# Designing a minibinder for a seed plant UTP25 protein

The target is a UTP25 C-terminal domain-containing protein from Spermatophyta.

Target sequence: MRMIVRKVCVIPNPFINVVFPKIKDSVQGGTMIFISSYFEFVRVRNFLKSQNSSFCLLGEYTKQSDISRARVWFFEGMRKIMLYSERAHFYHRYKIRGIKNLIIYSLPERKEFYPEIINMLEESEDMSCTVLFSRLDQLRLERIVGTKHAKRMTSSEKSIFVFC

Starting binder: GRRKRLRLRIIIVADKDLKDLSPEELEELLRELAEVVAAFIEAAIEYFIRRGVSPEDIDVEIEIELDGNYLIVTITFRGESPRRRRS

A model of the two together, with the target as the first chain:
């Protein structure tokens, strides 16, 4: 196997640069961050921990007793942010109460989850959902890799690659 | 009735300033964006319909903003819920 590391461009992270600044000082709780991959889930968890943010976890590796506590803390505002993984949703289809602001960190892999996740948003006079994706970057990488296979992928051009 | 607002912000990140995209690159970006936007519009409309808002009573506004590497599409849905019967 040729060692062709997927080129990971250094891309400004819109969560860190755009989304999180708007929620970090918010008095209002009820922010759910939906994340489709485990790698992203861990990265966001570590980021929130580094920022001393008020958060709780609801992922596929979260212990059942911790899940029950997290749901209560989130609903009561004792934790302002909940991280929710797609795999947890796939297996348990939780109905999380108290979601006032929804952040879809990455697109669901399952099409049927789009309305399911949106529908969990608590009804109010002013509701918000923010969606992040880098589909352009993914498409460009797929095209570059395909073209480079035809031209010998060992392009002498090296780049410093950052795996995000 | 009571007027509800859902603001949906879709943020697409490119690996370079959007002004540096070729016309072909920009067209493809917009095509993929349209697919994602359509999926979320459908989900948001379903949200209102499930809560008793008629489709013809859902106002939709779309704003597009370019900000360096970010393409930001803001879609605002406004719907009037029927007054709920009480007591």
């Amino acid at each position: 196997m040729r060692m062709i590391v997927r080129k990971v461009c250094v891309i400004p992270n819109p969560f860190i640069n755009v989304v999180f600044p708007k929620i970090k000082d918010s008095v209002q709780g009820g922010t759910m961050i939906f994340i489709s991959s485990y790698f992203e889930f861990v990265r966001v968890r570590n980021f929130l921990k580094s920022q001393n943010s008020s958060f709780c976890l609801l992922g596929e590796y979260t212990k059942q007793s911790d899940i029950s506590r997290a749901r209560v803390w989130f609903f009561e505002g004792m934790r302002k942010i909940m991280l929710y993984s797609e795999r947890a949703h796939f297996y348990h289809r939780y109905k999380i109460r108290g979601i006032k602001n929804l952040i879809i960190y990455s697109l669901p892999e399952r099409k049927e989850f789009y309305p399911e996740i949106i529908n969990m948003l608590e009804e109010s006079e002013d509701m918000s959902c923010t969606v992040l994706f880098s589909r352009l970057d993914q498409l460009r990488l797929e095209r570059i890799v395909g073209t480079k296979h035809a031209k010998r992928m060992t392009s002498s051009e090296k780049s410093i690659f950052v795996f995000c | 009735g009571r007027r509800k607002r859902l603001r949906l912000r879709i943020i697409i990140v490119a690996d370079k300033d959007l002004k540096d995209l070729s016309p072909e690159e920009l067209e493809e970006l917009l095509r993929e964006l349209a697919e994602v936007v359509a999926a979320f519009i459908e989900a948001a409309i379903e949200y209102f319909i499930r809560r008793g808002v008629s489709p013809e009573d859902i106002d939709v506004e779309i704003e597009i903003e370019l900000d360096g590497n970010y393409l930001i599409v803001t879609i605002t849905f406004r719907g009037e819920s029927p007054r709920r019967r009480r007591s």

Nothing here is measured in a lab: every structure and outcome is a computed prediction.

## The first strand and first helix

Q: What happens with leucine in place of the binder's Arg9 and valine in place of Ala43? Strand residue Arg9 touches target Thr130 and lies near the like-charged Lys22; helix residue Ala43 meets target Tyr114, Pro115 and Ile118.

A: Predicted binding is about the same, so the starting design remains the baseline. Both replacements keep the old contacts. The charge repulsion disappears, but small contact losses nearby may offset that.

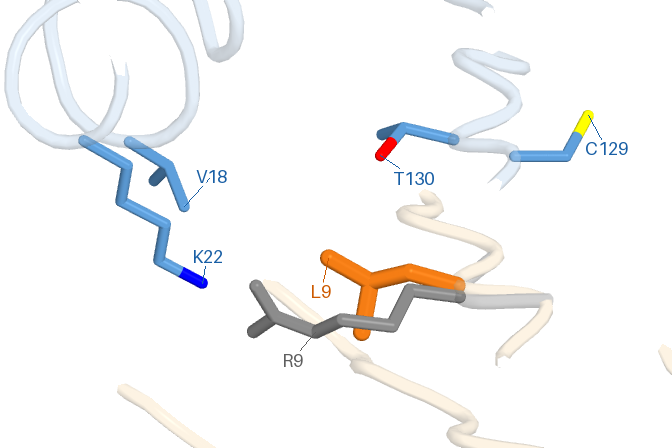
Leucine in place of Arg9 (old side chain gray, new orange), with target Lys22 and Thr130 in blue. Each close-up shows one of several predicted models, with close polar atoms joined by dashes; only those that persist from model to model count as bonds in the text.

Q: What about tryptophan in place of Ile11 and aspartate in place of Glu32? Strand residue Ile11 rests against target Val18, Thr130 and Leu132, and helix residue Glu32 forms a salt bridge with target Arg135.

A: Predicted affinity is essentially unchanged, and neither mutation is kept. Trp11 trades target Thr130 for Pro14, while the shorter Asp32 loses the bridge. A gain and a loss could be cancelling.

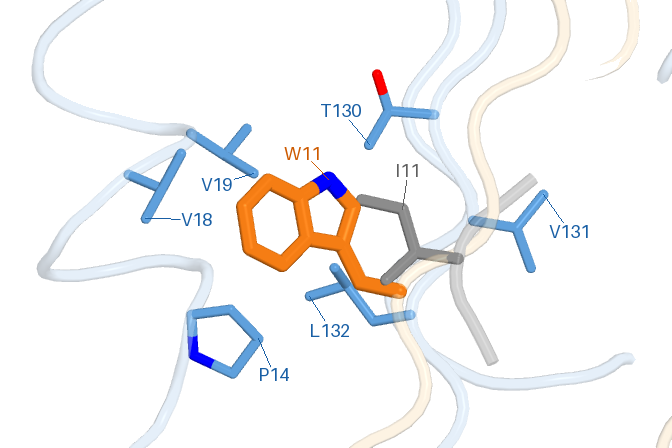
Tryptophan in place of Ile11, with target Pro14, Val18 and Leu132.

Q: How does the binder fare with tyrosine in place of Arg5 and histidine in place of Tyr47? Arg5, on the strand, pairs with target Asp126. Tyr47, on the helix, touches target Ile118, Asn119, Leu121 and Met127 and hydrogen-bonds to the backbone of Leu121 and Glu123.

A: Predicted binding is weaker, and the baseline stands. Uncharged Tyr5 touches target Glu125 but loses the salt bridge, and His47 no longer reaches Glu123. Either loss could be responsible.

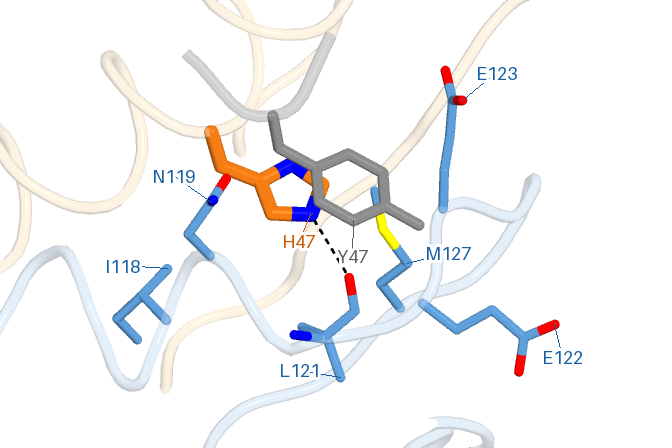
Histidine in place of Tyr47, with target Ile118, Asn119, Leu121 and Glu123.

Q: Neither Glu25 nor Glu28 on the binder's helix steadily contacts the target. What follows from aspartate in place of each?

A: The calculation is indifferent, and the baseline stays. Asp25 only grazes target Arg143 and Asp28 finds no partner, as might be expected of conservative changes at the periphery.

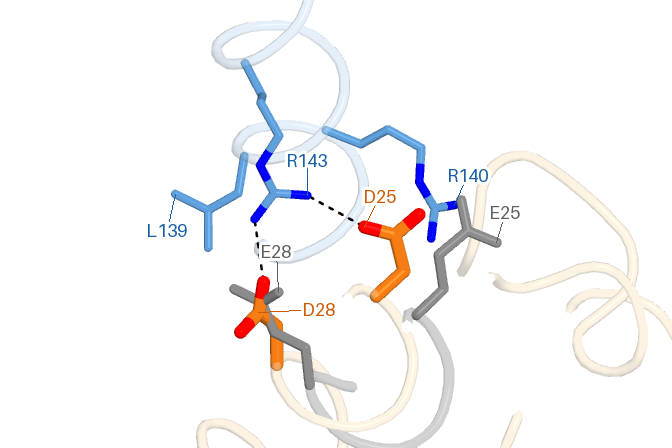
Aspartate in place of Glu25 and Glu28, with target Arg140 and Arg143.

Q: What of threonine in place of Arg9, near target Lys22, with serine in place of Tyr47, which reaches across target Ile118, Leu121 and Met127?

A: This variant is predicted to bind more tightly and becomes the baseline. Thr9 keeps the backbone bonds to target Cys129 and Val131 without the repulsion, and Ser47 hydrogen-bonds to target Asn119. The binder's Arg3 and Arg5 settle against target Glu125. Threonine's preference for strands may help, as may the room serine frees, but their effects cannot be separated.

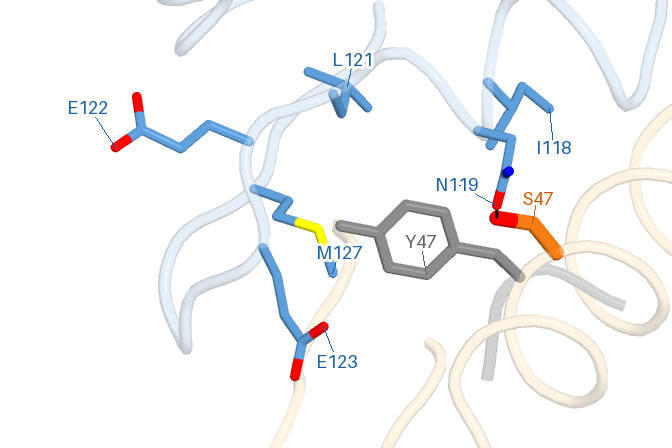
Serine in place of Tyr47, with target Ile118, Asn119 and Met127.

## The helix face and its neighbouring strand

Q: What results from arginine in place of Glu32 and isoleucine in place of Phe40? Glu32 pairs with target Arg135, while Phe40 sits among target Ile104, Leu107, Tyr114, Ile118 and Val131.

A: The modelled interface deteriorates sharply, and both mutations are dropped. The binder shifts, Arg32 has no steady partner, and Ile40 touches only target Val131. Reversing the charge and underfilling a hydrophobic pocket probably both hurt.

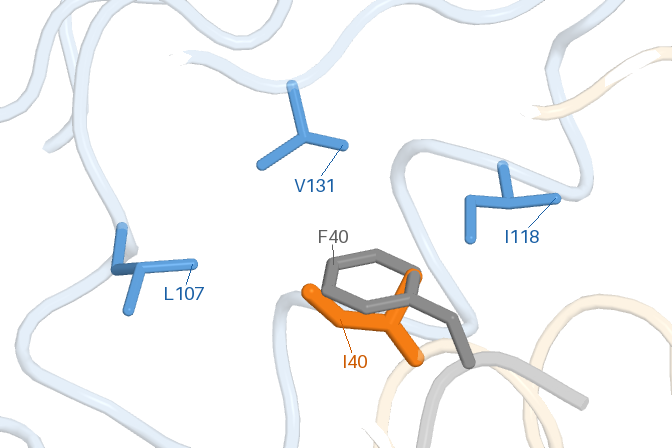
Isoleucine in place of Phe40, with the old binder overlaid on the new pose, near target Leu107, Ile118 and Val131.

Q: Suppose isoleucine in place of Phe40, in that same pocket, comes with phenylalanine in place of Ala43, which meets target Tyr114 and Pro115?

A: Predicted affinity is much lower, so the baseline holds. Ile40 reaches only target Tyr114, and Phe43 gains no new partner. A ring one helical turn away apparently cannot replace the one in the pocket.

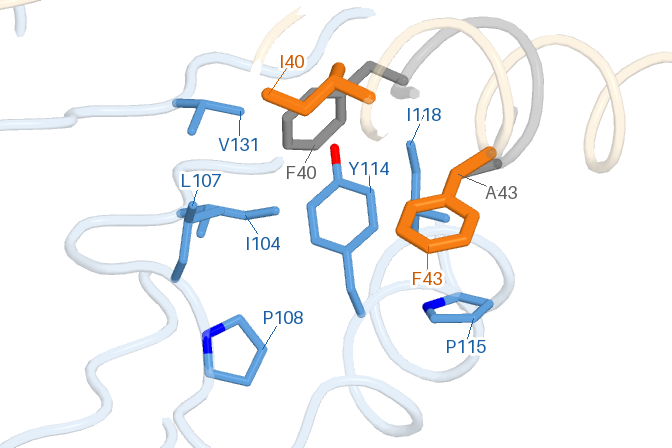
Isoleucine in place of Phe40 and phenylalanine in place of Ala43, with target Leu107, Tyr114 and Pro115.

Q: And methionine in place of the pocket residue Phe40, with threonine in place of Val13? Val13 touches target Ile11 and Pro14 and makes backbone bonds to Phe133 and Ser134.

A: The variant is disfavored by the calculation and set aside. Met40 keeps target Tyr114, Ile118 and Val131 but misses Ile104 and Leu107; Thr13 loses target Ile11 and Ser134. A flexible chain may fill the pocket less fully than a flat ring.

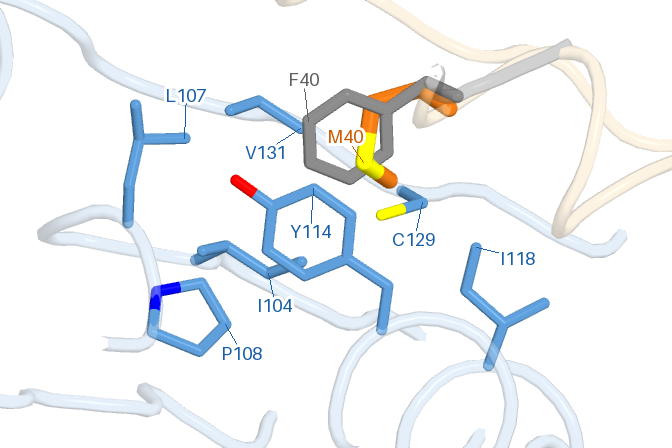
Methionine in place of Phe40, with target Ile104, Leu107, Tyr114 and Ile118.

Q: Strand residue Leu8 touches target Cys129, and helix residue Glu46 touches target Pro115. What comes of histidine in place of Leu8 and glutamine in place of Glu46?

A: The binder is predicted to bind more weakly, leaving the baseline as it is. His8 adds a hydrogen bond to target Tyr114 and touches Val131, but Gln46 loses its contact and the binder's Phe40 leaves target Ile104. A polar ring may disturb this hydrophobic cluster.

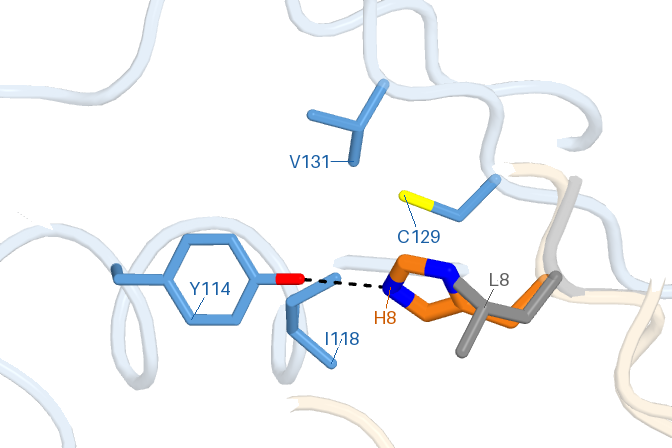
Histidine in place of Leu8, with the old binder overlaid on the new pose, near target Tyr114, Cys129 and Val131.

Q: How about leucine in place of both Ile12, which lies against target Phe133, and Phe40, in the pocket beside target Tyr114?

A: Predicted binding is weaker, and neither is adopted. Leu12 still meets target Phe133, whereas Leu40 keeps only Tyr114 and Val131. Hydrophobicity alone seems insufficient at position 40; size and shape probably matter too.

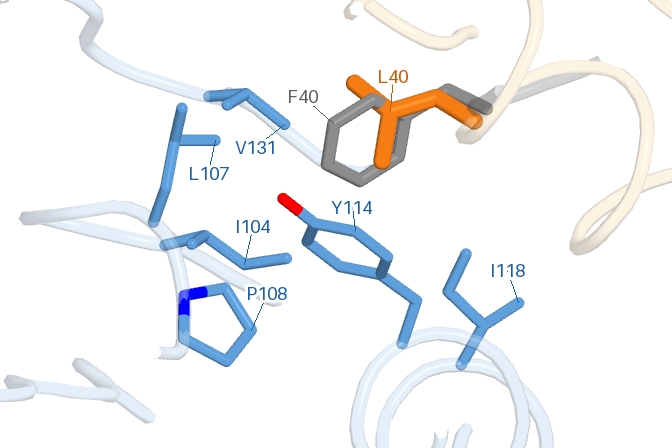
Leucine in place of Phe40, with target Leu107, Tyr114 and Val131.

## The strand and the target's acidic loop

Q: What happens with lysine in place of Arg5 and threonine in place of Ala43? Arg5 bonds to target Asp126 and the backbone of Glu125; Ala43 meets target Tyr114 and Pro115.

A: Predicted affinity is lower, and the baseline is retained. Thr43 keeps its neighbours, but Lys5 loses both those bonds despite its positive charge. Arginine's longer reach and forked tip may suit this loop better.

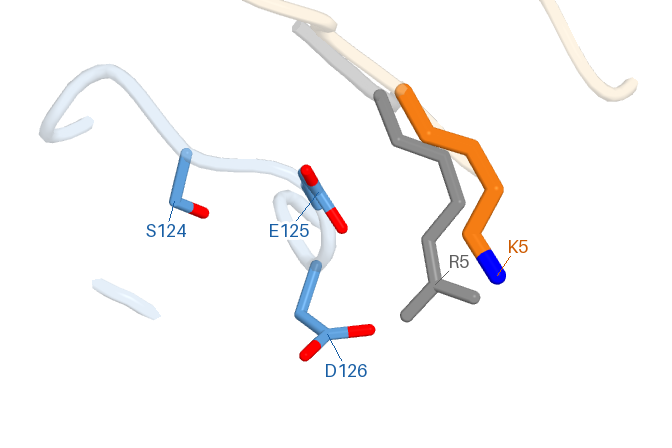
Lysine in place of Arg5, with the old binder overlaid on the new pose, near target Glu125 and Asp126.

Q: What about tyrosine in place of Arg5, the partner of target Asp126, with threonine in place of Ser47, which hydrogen-bonds to target Asn119?

A: The modelled interface deteriorates, and the variant is discarded. Tyr5 keeps only its backbone pairing with target Met127, and Thr47 touches Asn119 without the hydrogen bond. Each replacement of Arg5 has lost the salt bridge, suggesting a shared cause, though none comes alone.

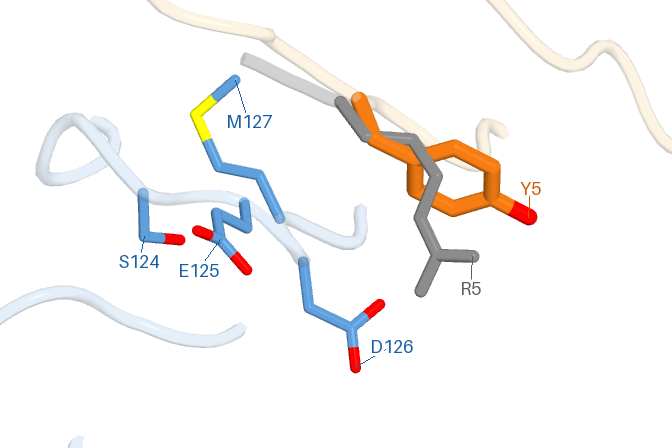
Tyrosine in place of Arg5, with target Ser124, Glu125, Asp126 and Met127.

## Along the strand and its surroundings

Q: Leu6 touches target Met127 and Ser128, and Ile11 touches target Val18 and Leu132. What follows from phenylalanine in place of Leu6 and alanine in place of Ile11?

A: Predicted binding is far weaker, so the baseline stays. Phe6 spreads to target Ile118, Leu121 and Cys129, but the binder's Arg3 and Lys4 lose contacts with the acidic loop. Ala11 retains only backbone bonds. Lost hydrophobic cover and a displaced strand end could both contribute.

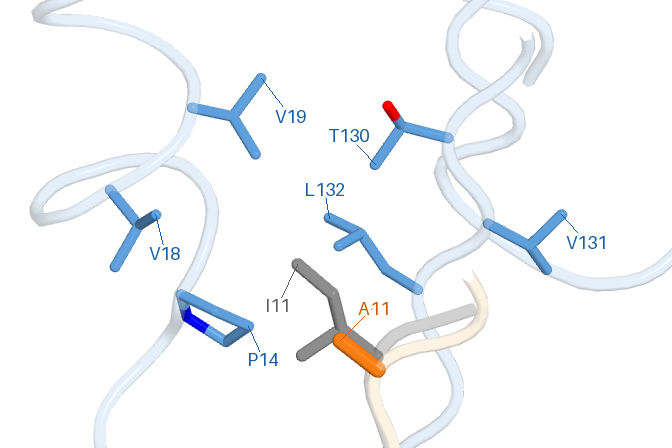
Alanine in place of Ile11, with target Val18 and Leu132.

Q: What of tyrosine in place of Glu28, which just brushes target Arg135, alongside isoleucine in place of the pocket residue Phe40?

A: This pair is strongly disfavored by the calculation and is not kept. The binder shifts, Tyr28 merely skims target Arg152, and Ile40 holds only target Tyr114 and Val131. Large losses with different partner mutations point to Ile40, whose short, branched side chain also suits helices less well than leucine's.

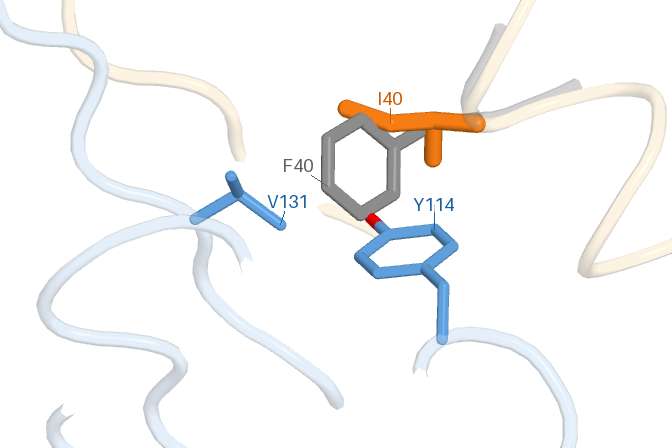
Isoleucine in place of Phe40, with the old binder overlaid on the new pose, near target Tyr114 and Val131.

Q: How does alanine in place of Ile11, beside target Val18 and Leu132, fare with tryptophan in place of Tyr70? On the third strand, Tyr70 touches target Pro12, Pro14 and Val18 and hydrogen-bonds to Asn17 and the Pro12 backbone.

A: The variant is predicted to bind more weakly, and the baseline stands. Ala11 again loses its side-chain contacts, and Trp70, lacking the hydroxyl, meets only target Pro14. Both let go of target Val18, a plausible cost.

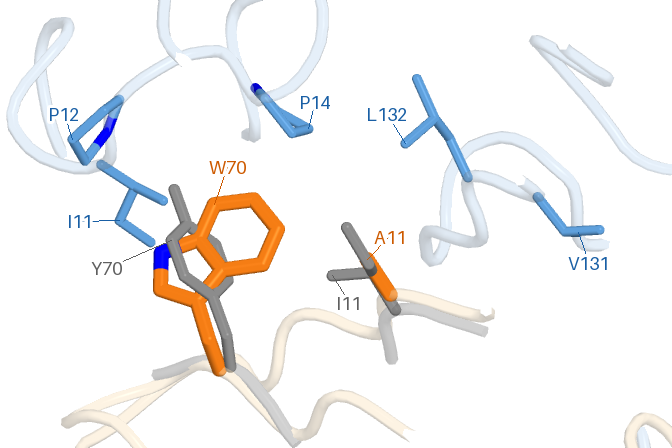
Alanine in place of Ile11 and tryptophan in place of Tyr70, with the old binder overlaid on the new pose, near target Pro12, Pro14 and Leu132.

Q: What results from alanine in place of Ile12 and proline in place of Asp15? Ile12 touches target Phe133; Asp15, in the loop after the strand, touches target Ile11 and Leu136.

A: Predicted affinity is higher, and this becomes the baseline. Ala12 only grazes target Phe133, Pro15 meets target Val162, and the binder's Glu28 gains a salt bridge with target Arg135. Proline may stiffen the loop and suit nonpolar surroundings better than aspartate, but neither mutation is isolated.

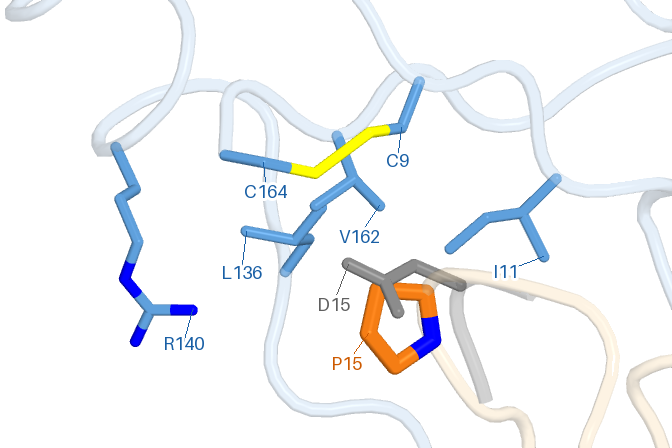
Proline in place of Asp15, with target Ile11, Leu136 and Val162.

Q: Val13 touches target Ile11 and Pro14, while Ser87, at the binder's tail, has no steady contact. What comes of threonine in place of Val13 and asparagine in place of Ser87?

A: Predicted binding holds level, and neither is carried forward. Thr13, shaped much like valine, trades target Pro14 for Ser134, and Asn87 stays free. This hints that Met40 caused the earlier decline with Thr13, although the baseline differs.

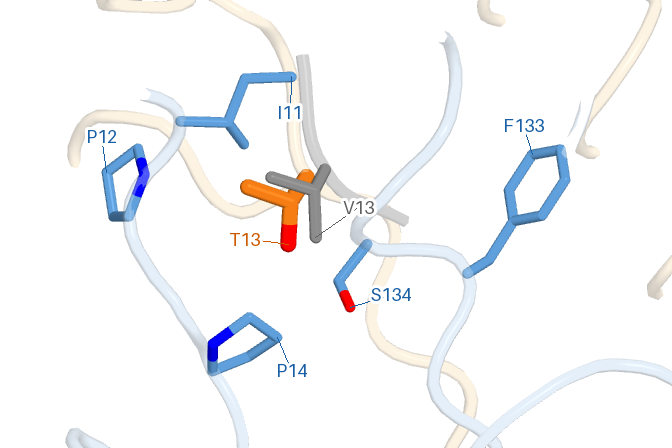
Threonine in place of Val13, with target Ile11, Pro14 and Ser134.

## What this target wants

The best design carries Thr9, Ala12, Pro15 and Ser47. Its interface is modelled with confidence, and its predicted binding is stronger than the starting design's.

Final binder: GRRKRLRLTIIAVAPKDLKDLSPEELEELLRELAEVVAAFIEAAIESFIRRGVSPEDIDVEIEIELDGNYLIVTITFRGESPRRRRS

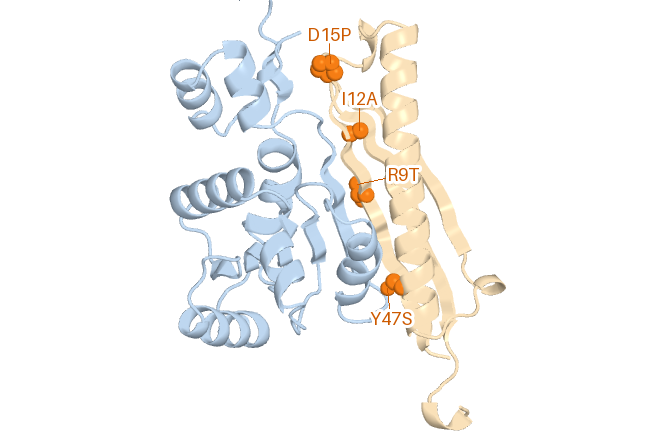
The final complex, with the target pale blue, the binder pale orange and the changed side chains as orange spheres.

The predictions favor a binder strand whose residues 5 to 13 pair, backbone to backbone, with the target strand from Met127 to Phe133. Beside it, the helix should place phenylalanine at position 40 in the pocket around target Leu107 and Tyr114. They also favor a sizeable hydrophobic residue at 11 and tyrosine at 70, both against target Val18.

At the edges, the modelled interface pairs Arg5 with target Asp126, and Glu28 and Glu32 with target Arg135. Threonine at 9 with serine at 47 is favored, as is alanine at 12 with proline at 15, each only as a pair.

The calculations argue against smaller aliphatic residues at 40, especially isoleucine, and against alanine at 11 or replacing Arg5. More tentatively, they disfavor histidine at 8, phenylalanine at 6 and a positive charge at 32. Because every variant combines mutations, the patterns that recur are the safest guides.